Mutating a minibinder against carbon monoxide dehydrogenase operon G protein

The surface this binder covers has two neighbouring parts: a set of strands with their connecting loops, and a helical stretch that mixes hydrophobic side chains with lysine and arginine. It belongs to our target, carbon monoxide dehydrogenase operon G protein from Rhodobacterales. Every structure and binding outcome here is a computer prediction, and none has been measured.

Target sequence: MELSGSRVIAADIDAVWAHLNNPDTLRACIPGCEELTGSPEEGFAATVKQKVGPVSATFKGEVTLENVIPGQSYTIVGEGKGGVAGFAKGSADVVLATVEGGTALTYNATAKVGGKLAQLGNRIIGGFAKKMADQFFERFQQTVEGTDA

Starting binder sequence: RLRELGERLIAALAEAVGGDERARRRVRRYFRAIARYYRGRGEEEAADFFSRSRERVDDEDFLRPMAVLAVFYFNQ

Here is the predicted structure of the unmutated complex.
Amino acid sequence: MELSGSRVIAADIDAVWAHLNNPDTLRACIPGCEELTGSPEEGFAATVKQKVGPVSATFKGEVTLENVIPGQSYTIVGEGKGGVAGFAKGSADVVLATVEGGTALTYNATAKVGGKLAQLGNRIIGGFAKKMADQFFERFQQTVEGTDA
Amino acid sequence: RLRELGERLIAALAEAVGGDERARRRVRRYFRAIARYYRGRGEEEAADFFSRSRERVDDEDFLRPMAVLAVFYFNQ
Repeated sequence: MELSGSRVIAADIDAVWAHLNNPDTLRACIPGCEELTGSPEEGFAATVKQKVGPVSATFKGEVTLENVIPGQSYTIVGEGKGGVAGFAKGSADVVLATVEGGTALTYNATAKVGGKLAQLGNRIIGGFAKKMADQFFERFQQTVEGTDA
Repeated sequence: RLRELGERLIAALAEAVGGDERARRRVRRYFRAIARYYRGRGEEEAADFFSRSRERVDDEDFLRPMAVLAVFYFNQ
């Protein structure tokens, strides 16, 4: 499964980069994040809760930052386990470039799921993943541009 | 027993995303059955949620997260 997106953030590239490596920014941008611990150097462990009415799930996962080119790009590599529900593994390449109006942020992500989650198929899993990514980067843009959202 | 209803709902949700009307009818039926299960246990808020969900079987922005979360929820 693959997904990608881009947006222009009204801030200079150094500010955008600093936020991408800021644990508090990451915690605020991950939808449903209840806890994020760790560091850019050692990796992060996250607890995320998602809910639709009484139907809820708590996800636990770990991410690491790889291929870091300061002020320019990195790769987010992640993994989560849900017991009987299955597992998810994925990565996203994130690239910054200076453009008119600010900084262009482009991401290209791949993900793989197994177990019972895999029976849902790529249309459902891909759509869910895209929504989560869109929400993350929308919140990220708002945070970097000085609006707490 | 709730687990069995949940598994049937999950399978129907996987088919209902993208417009399969037969699958959408099955999703409505399973939502009703789950609502009845919760009603019988006195869990009125959950029962009401699943009963109202029958009106949203053509809403893919509702069905997708429901499908994903249902895998976790009904297998706990």

The binder is a helical protein of 76 residues. Its helix 4 lies between the target's strand segment, Q50 to F59, and the target's helical stretch, K116 to K131. Binder helix 3 meets the target loop at G53 and P54, while helix 1 meets the helical side. Each mutant is made from the best design so far, called the baseline, and compared with it.

Mutant 1. What happens with Y73I, near the end of binder helix 4? Result: The mutant is a far poorer predicted binder, and the baseline stays. The tyrosine rests against target V55, whereas with isoleucine the binder cannot be placed on the target with confidence. A short, branched side chain may be no substitute for a broad ring here, although there are no reliable new contacts to check that against.

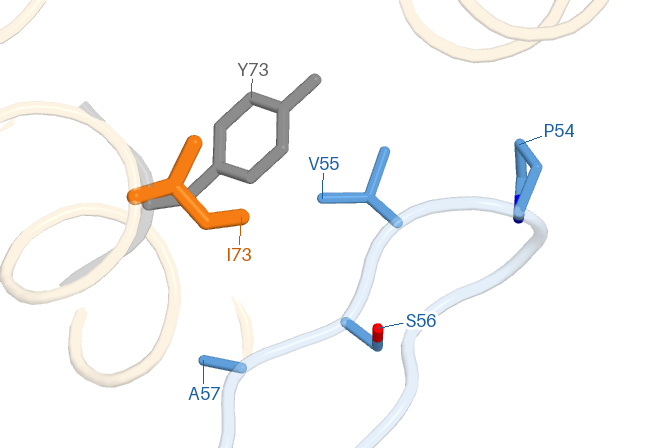
Y73I beside target P54, V55, S56 and A57, with the old side chain in gray, the new one in orange and target residues in blue. The close-ups each come from a single predicted structure, whose polar contacts are dashed; some don't hold up in repeat predictions, and the text doesn't count them.

Mutant 2. How does the pair V68L/N75H, both on helix 4, fare? Result: It ranks lower and is dropped. Leucine keeps the valine's contact with target F128 and adds target L120. Histidine still leans on target K116 but lacks the hydrogen bond that asparagine makes to it. Binder P65 also loses target F128, and binder A67 loses target L120. Either the missing hydrogen bond or crowding by the larger leucine could be responsible.

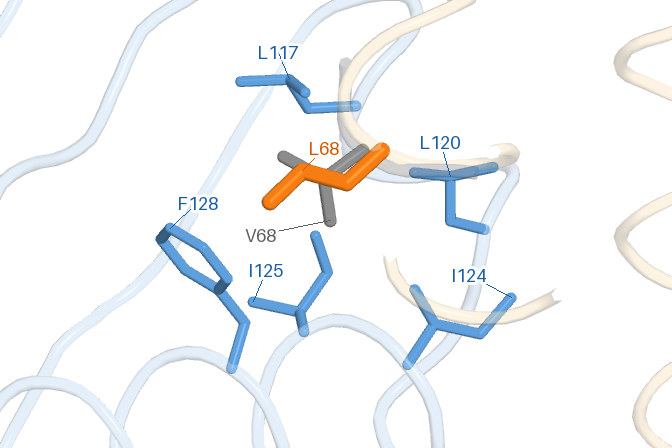
V68L among target L117, L120, I124, I125 and F128.

Mutant 3. What does a longer side chain on helix 1 do in A14M? Result: The prediction is essentially unchanged, so alanine stays. Alanine touches target L120, and methionine extends to target Q119 and I124 as well. Meanwhile binder M66 loses target V52, and binder A67 loses target L120. The gains and losses may simply cancel.

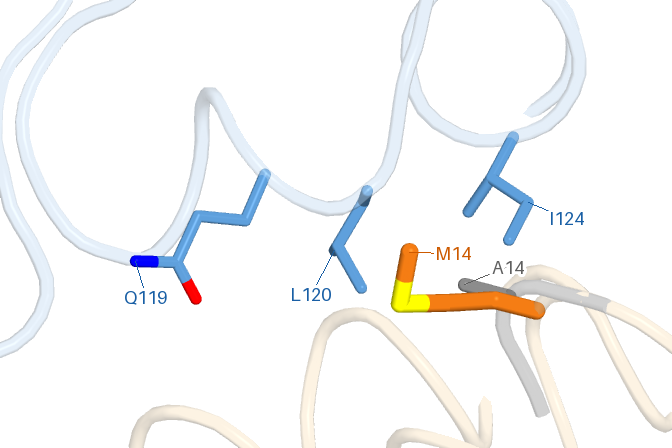
A14M next to target Q119, L120 and I124.

Mutant 4. And if we shorten a side chain in helix 4, with L69V? Result: The mutant ranks about level with the baseline and is not adopted. Leucine lies against target Q50, K51, V52 and F59. Valine keeps Q50 and V52, exchanging the others for target V55, S56 and A57. These strands seem able to accommodate either branched hydrophobic residue.

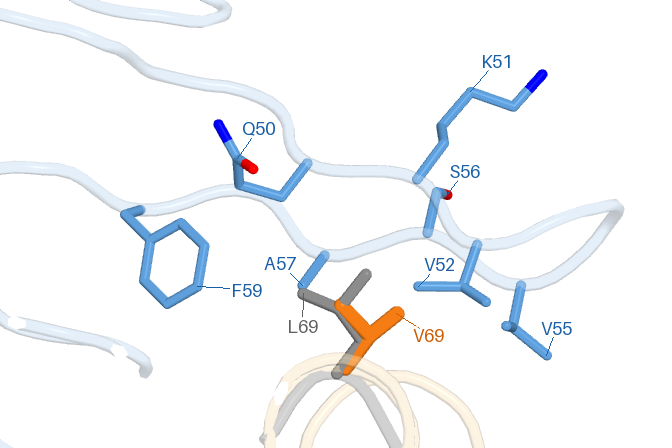
L69V with target Q50, K51, V52, V55, S56, A57 and F59.

Mutant 5. What follows when M66N puts a polar amide into helix 4? Result: The mutant comes out far behind in the prediction, and methionine is retained. M66 sits against target V52 and V55, while the asparagine version yields no dependable arrangement of the complex. A plausible reason is that valine side chains offer an amide no hydrogen bonds to replace those it makes with water.

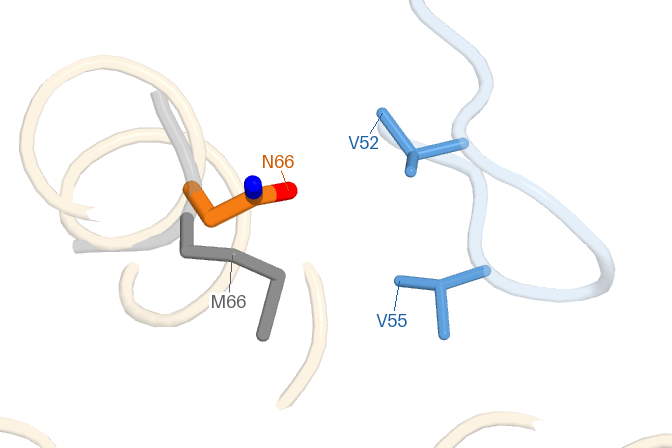
M66N beside target V52 and V55.

Mutant 6. Back on helix 1, how does A14R compare? Result: It is a better predicted binder and becomes the baseline. Arginine preserves the contact with target L120 and adds a hydrogen bond to the backbone of target Q119. Its hydrocarbon stem can lie on a hydrophobic surface while its tip reaches a polar partner. Since methionine makes little difference here, the hydrogen bond is a likelier explanation than length alone.

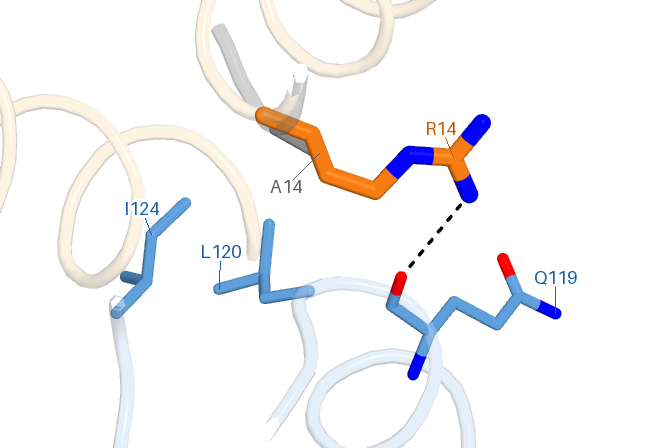
A14R next to target Q119, L120 and I124.

Mutant 7. With R14 now in the binder, what does L69M do on helix 4? Result: The modelled interface deteriorates, so leucine stays. Methionine keeps target Q50, V52 and F59, gives up K51, and reaches target V55, A57 and F128. Touching more of the target evidently need not mean fitting it better. Perhaps the flexible, unbranched chain costs more to hold in place than leucine does.

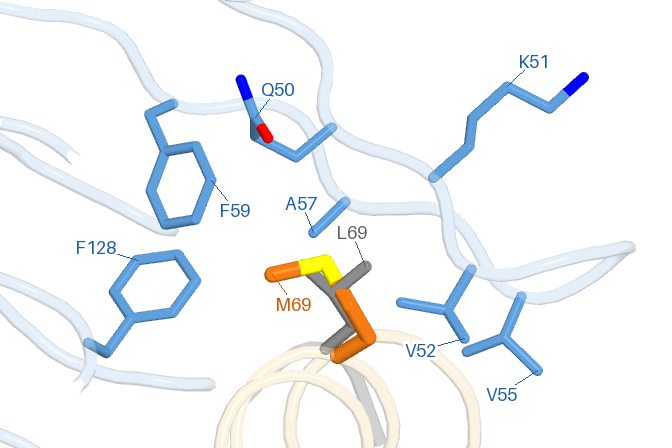
L69M with target Q50, K51, V52, V55, A57, F59 and F128.

Mutant 8. What should we expect from A46I/V68N, on helices 3 and 4? Result: The pair ranks far lower and is discarded. In the baseline, binder A46 meets target P54 and binder V68 meets target F128, but the mutant has no trustworthy bound position. Isoleucine might crowd the proline, and asparagine is a poor chemical match for a phenyl ring. Because the mutations arrive together, we cannot divide the blame.

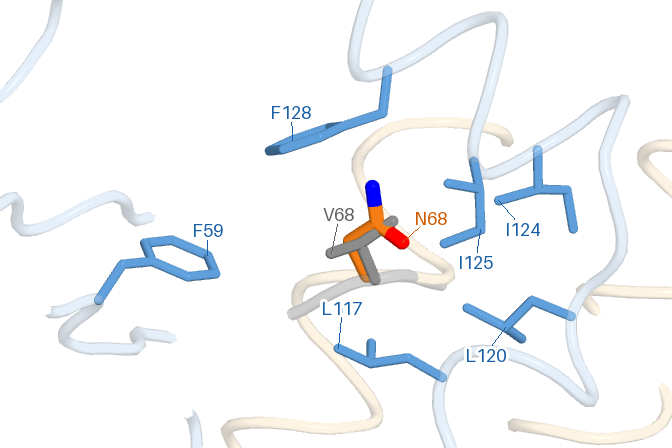
V68N, laid onto the earlier design's pose, among target F59, L117, L120, I124, I125 and F128.

Mutant 9. How does trading a charge for a hydrophobic group on helix 4, in R64I, turn out? Result: The modelled interface improves, and I64 joins R14 in the baseline. Arginine contacts target I124 and G127. Isoleucine keeps both and adds target F128, although binder A67 loses target L120. A compact nonpolar side chain probably suits this patch, where glycine leaves the target helix open to close approach. Charge may also matter, since binder R64 lies near the positive target R123 in the starting model.

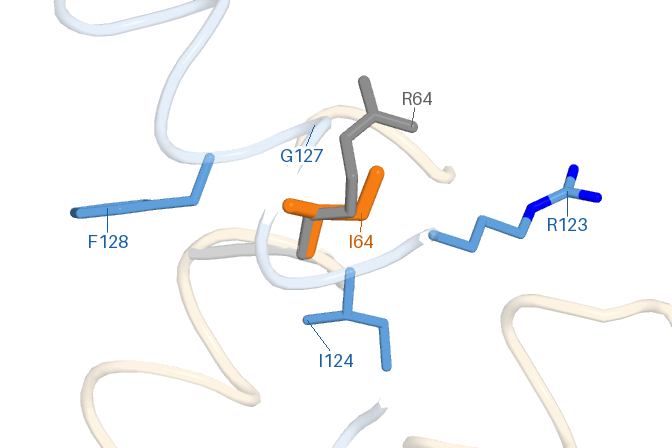
R64I facing target R123, I124, G127 and F128.

Mutant 10. What does L69M do now that the binder carries I64? Result: Again it comes out behind in the prediction, and leucine remains. Methionine holds on to target Q50 and V52 and picks up A57 and F128, but loses leucine's contacts with target K51 and F59. The same outcome in two backgrounds strengthens the inference that shape matters here as well as hydrophobicity.

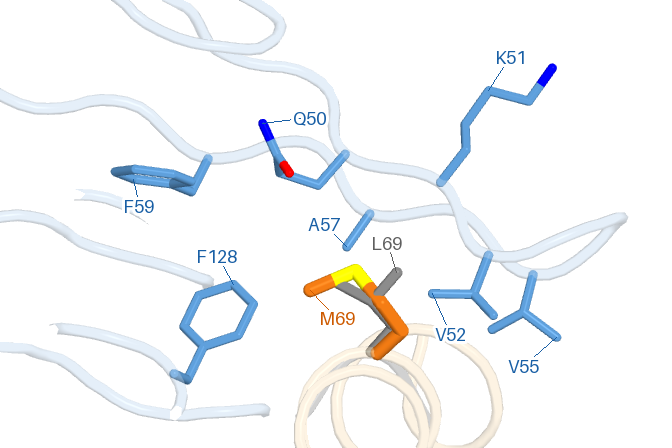
L69M amid target Q50, K51, V52, V55, A57, F59 and F128.

Mutant 11. One step along helix 4, what is the effect of A70L? Result: The mutation is predicted to destabilize the complex and is not kept. Alanine only grazes target V55, whereas leucine settles against it. Elsewhere, binder R14 loses a contact with target I124 that it has in the current baseline. Extra bulk on the strand side may shift the binder enough to disturb the helical side.

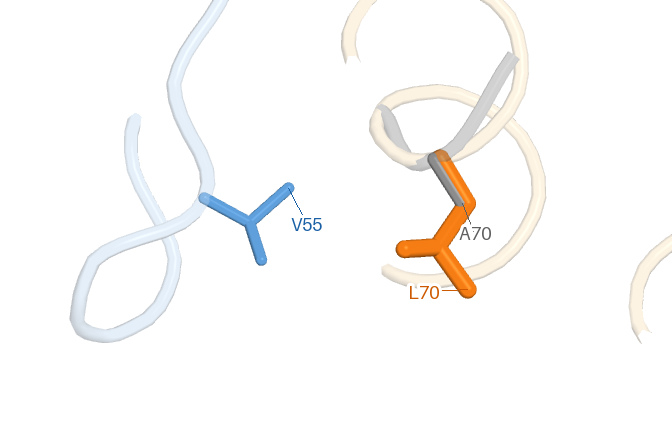
A70L beside target V55.

Mutant 12. What if F50M replaces a ring on helix 3 with a flexible chain? Result: Predicted binding stays about the same, and so the baseline stands. Phenylalanine contacts target V55, while methionine contacts target P54 instead. Binder Y38 also gains target P54, and binder Y73 gains target S56. This part of the interface appears able to rearrange around another hydrophobic residue.

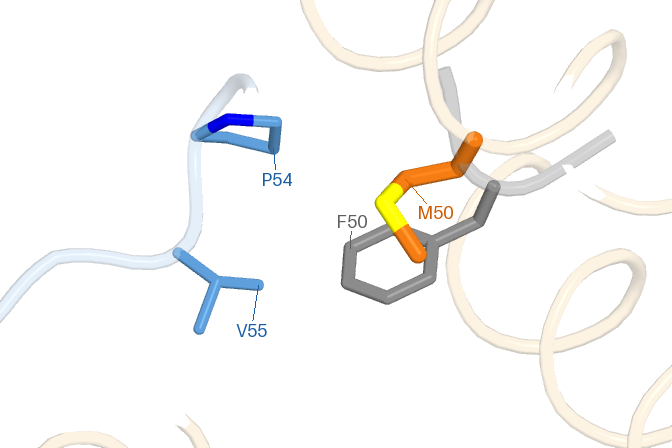
F50M near target P54 and V55.

Mutant 13. How does A70N, a polar substitution on helix 4, perform? Result: This is a poorer predicted binder, so alanine stays. Asparagine presses on target V55, which alanine scarcely reaches, but binder F62 loses target V52 and binder M66 loses V55. Leucine and asparagine differ in polarity, yet both rank below alanine, which points to size as the likely shared problem.

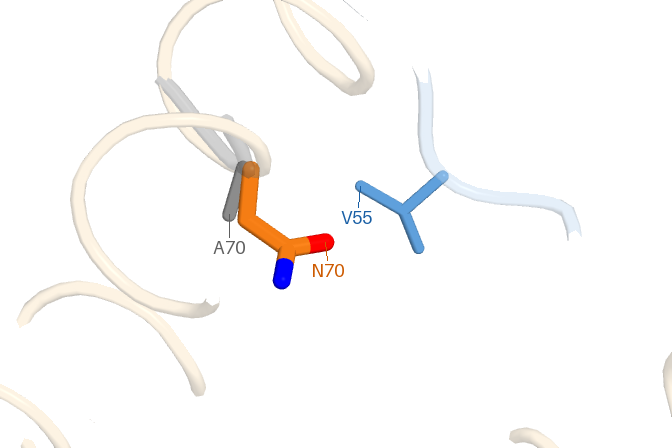
A70N beside target V55.

Mutant 14. What comes of R1S/P65I, which alters the binder's first residue and a proline in helix 4? Result: The pair ranks higher, and both mutations enter the baseline. Position 1 has no lasting contact with the target as either residue. Proline touches target F128 and K131, and isoleucine keeps only K131. Binder Y73 gains target P54, while binder F62 loses target V52. These contacts do not clearly explain the gain. Replacing proline restores a backbone NH and may steady the helix, but neither mutation is tested alone.

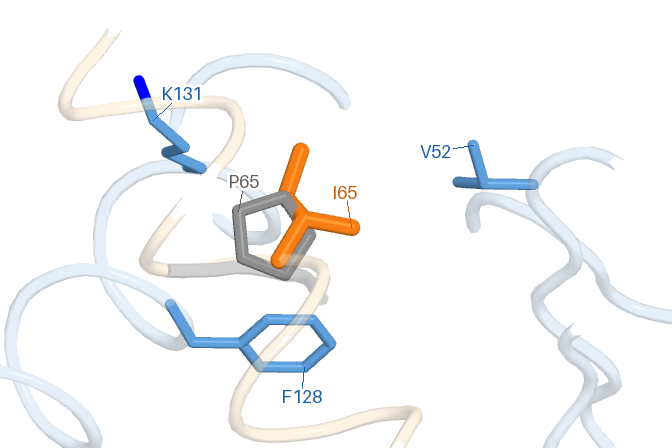
P65I with target V52, F128 and K131.

Mutant 15. Where does R54A/Y73I, on helices 3 and 4, land? Result: The modelled interface deteriorates sharply, and neither mutation is kept. Binder position 54 makes no consistent target contact before or after. Y73 covers target P54 and V55, but isoleucine reaches only V55. Binder A46 also loses target P54, and binder L69 loses target K51. Y73I is the likelier cause, given its large effect alone in mutant 1, though R54A could contribute.

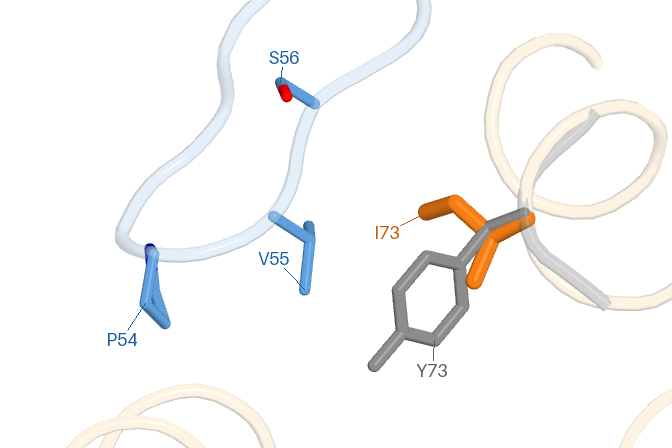
Y73I next to target P54, V55 and S56.

Mutant 16. What happens when L69Q brings an amide to this helix 4 position? Result: The mutant ranks lower, and leucine is retained. In this baseline leucine spans target Q50, K51 and V52, whereas glutamine touches only V52. Binder Y73 also slips off target P54. Glutamine is unbranched near the backbone, like methionine, and polar besides, so the site seems to prefer the compact hydrocarbon of leucine or valine.

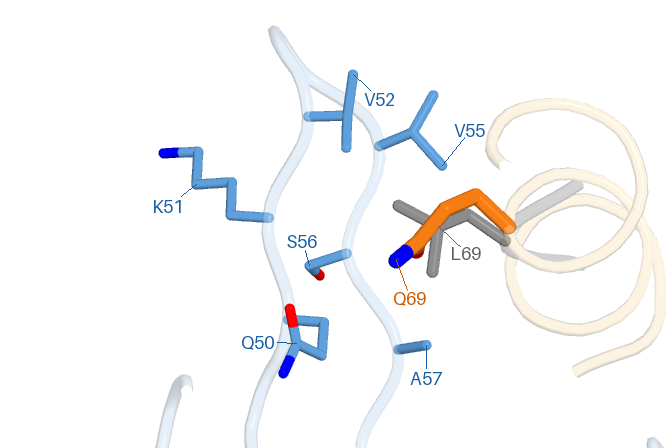
L69Q with target Q50, K51, V52, V55, S56 and A57.

Mutant 17. What does I64R, restoring the starting residue on helix 4, do next to binder I65? Result: It is predicted to destabilize the complex, so isoleucine stays. Here I64 lies on target G127 and F128. Arginine contacts target I124 and G127 but misses F128, and a salt bridge between binder E60 and target R123 disappears. This agrees with mutant 9 and suggests that arginine both forfeits hydrophobic contact and disturbs a nearby charge pair.

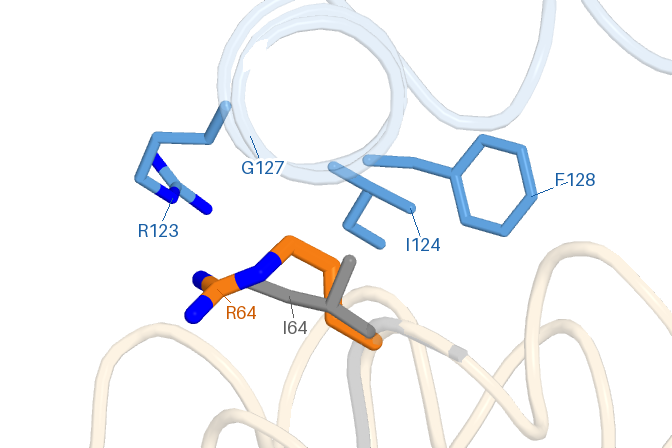
I64R facing target R123, I124, G127 and F128.

Mutant 18. How does adding a hydroxyl to a ring on helix 3, through F49Y, affect things? Result: The mutant comes out roughly even in the prediction, and phenylalanine stays. Both rings cover target V52, G53 and P54. Binder F50 gains target P54, binder M66 gains target V52, and binder R3 is no longer near the like charge of target K116, all without a clear net benefit. The shared ring probably matters more than the hydroxyl.

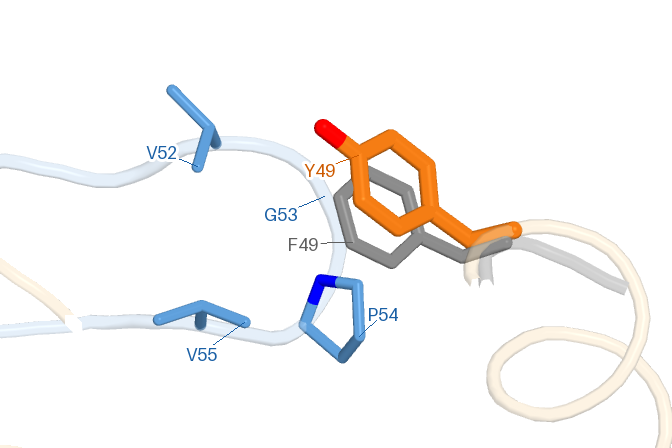
F49Y against target V52, G53, P54 and V55.

The best design overall is mutant 14, which carries R1S/A14R/R64I/P65I and is a far better predicted binder than the starting design. Its interface is modelled with confidence.

Final binder sequence: SLRELGERLIAALREAVGGDERARRRVRRYFRAIARYYRGRGEEEAADFFSRSRERVDDEDFLIIMAVLAVFYFNQ

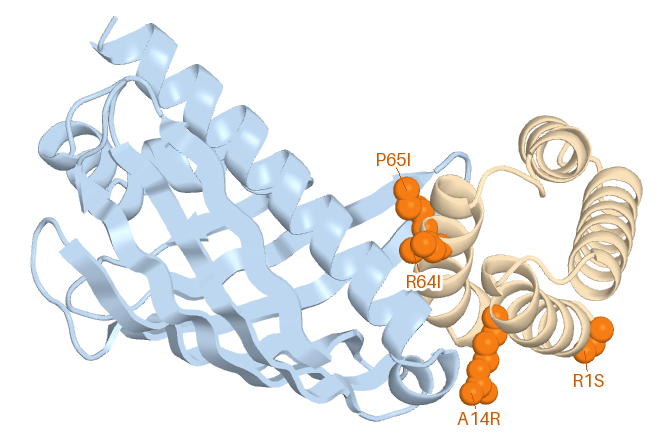
The whole final complex, with the target in pale blue, the binder in pale orange and the side chains that differ from the start as orange spheres.

So what does this target want from a binder? The predictions favor a largely hydrophobic face on helix 4. Binder V71 and F72 both lie against target A85 and L117, with F72 also reaching target A57, F59 and G82, though neither position is varied here. Toward the target's strands, the favored binder residues are an aromatic Y73 over target P54 and V55, a hydrophobic M66, and leucine or valine at 69. On helix 3, either phenylalanine or tyrosine at 49 covers the target loop, and position 50 accepts phenylalanine or methionine.

Along the target's helical stretch, the predictions favor nonpolar binder residues, I64 and V68, against target F128, with polar contacts around them. Binder R14 hydrogen bonds to the backbone of target Q119, and binder N75 to target K116. Binder E60 and D61 form salt bridges with target R123 and K131, respectively. The binder's S1 and I65 are supported only as a pair.

The predictions argue against isoleucine at binder position 73, asparagine at 66, methionine or glutamine at 69, arginine at 64, and added bulk at 70, as well as the pairs V68L/N75H and A46I/V68N. Extra contacts at a mutated position are not enough by themselves to raise predicted binding, so judge each side chain by its shape, its chemistry and what happens to the rest of the interface.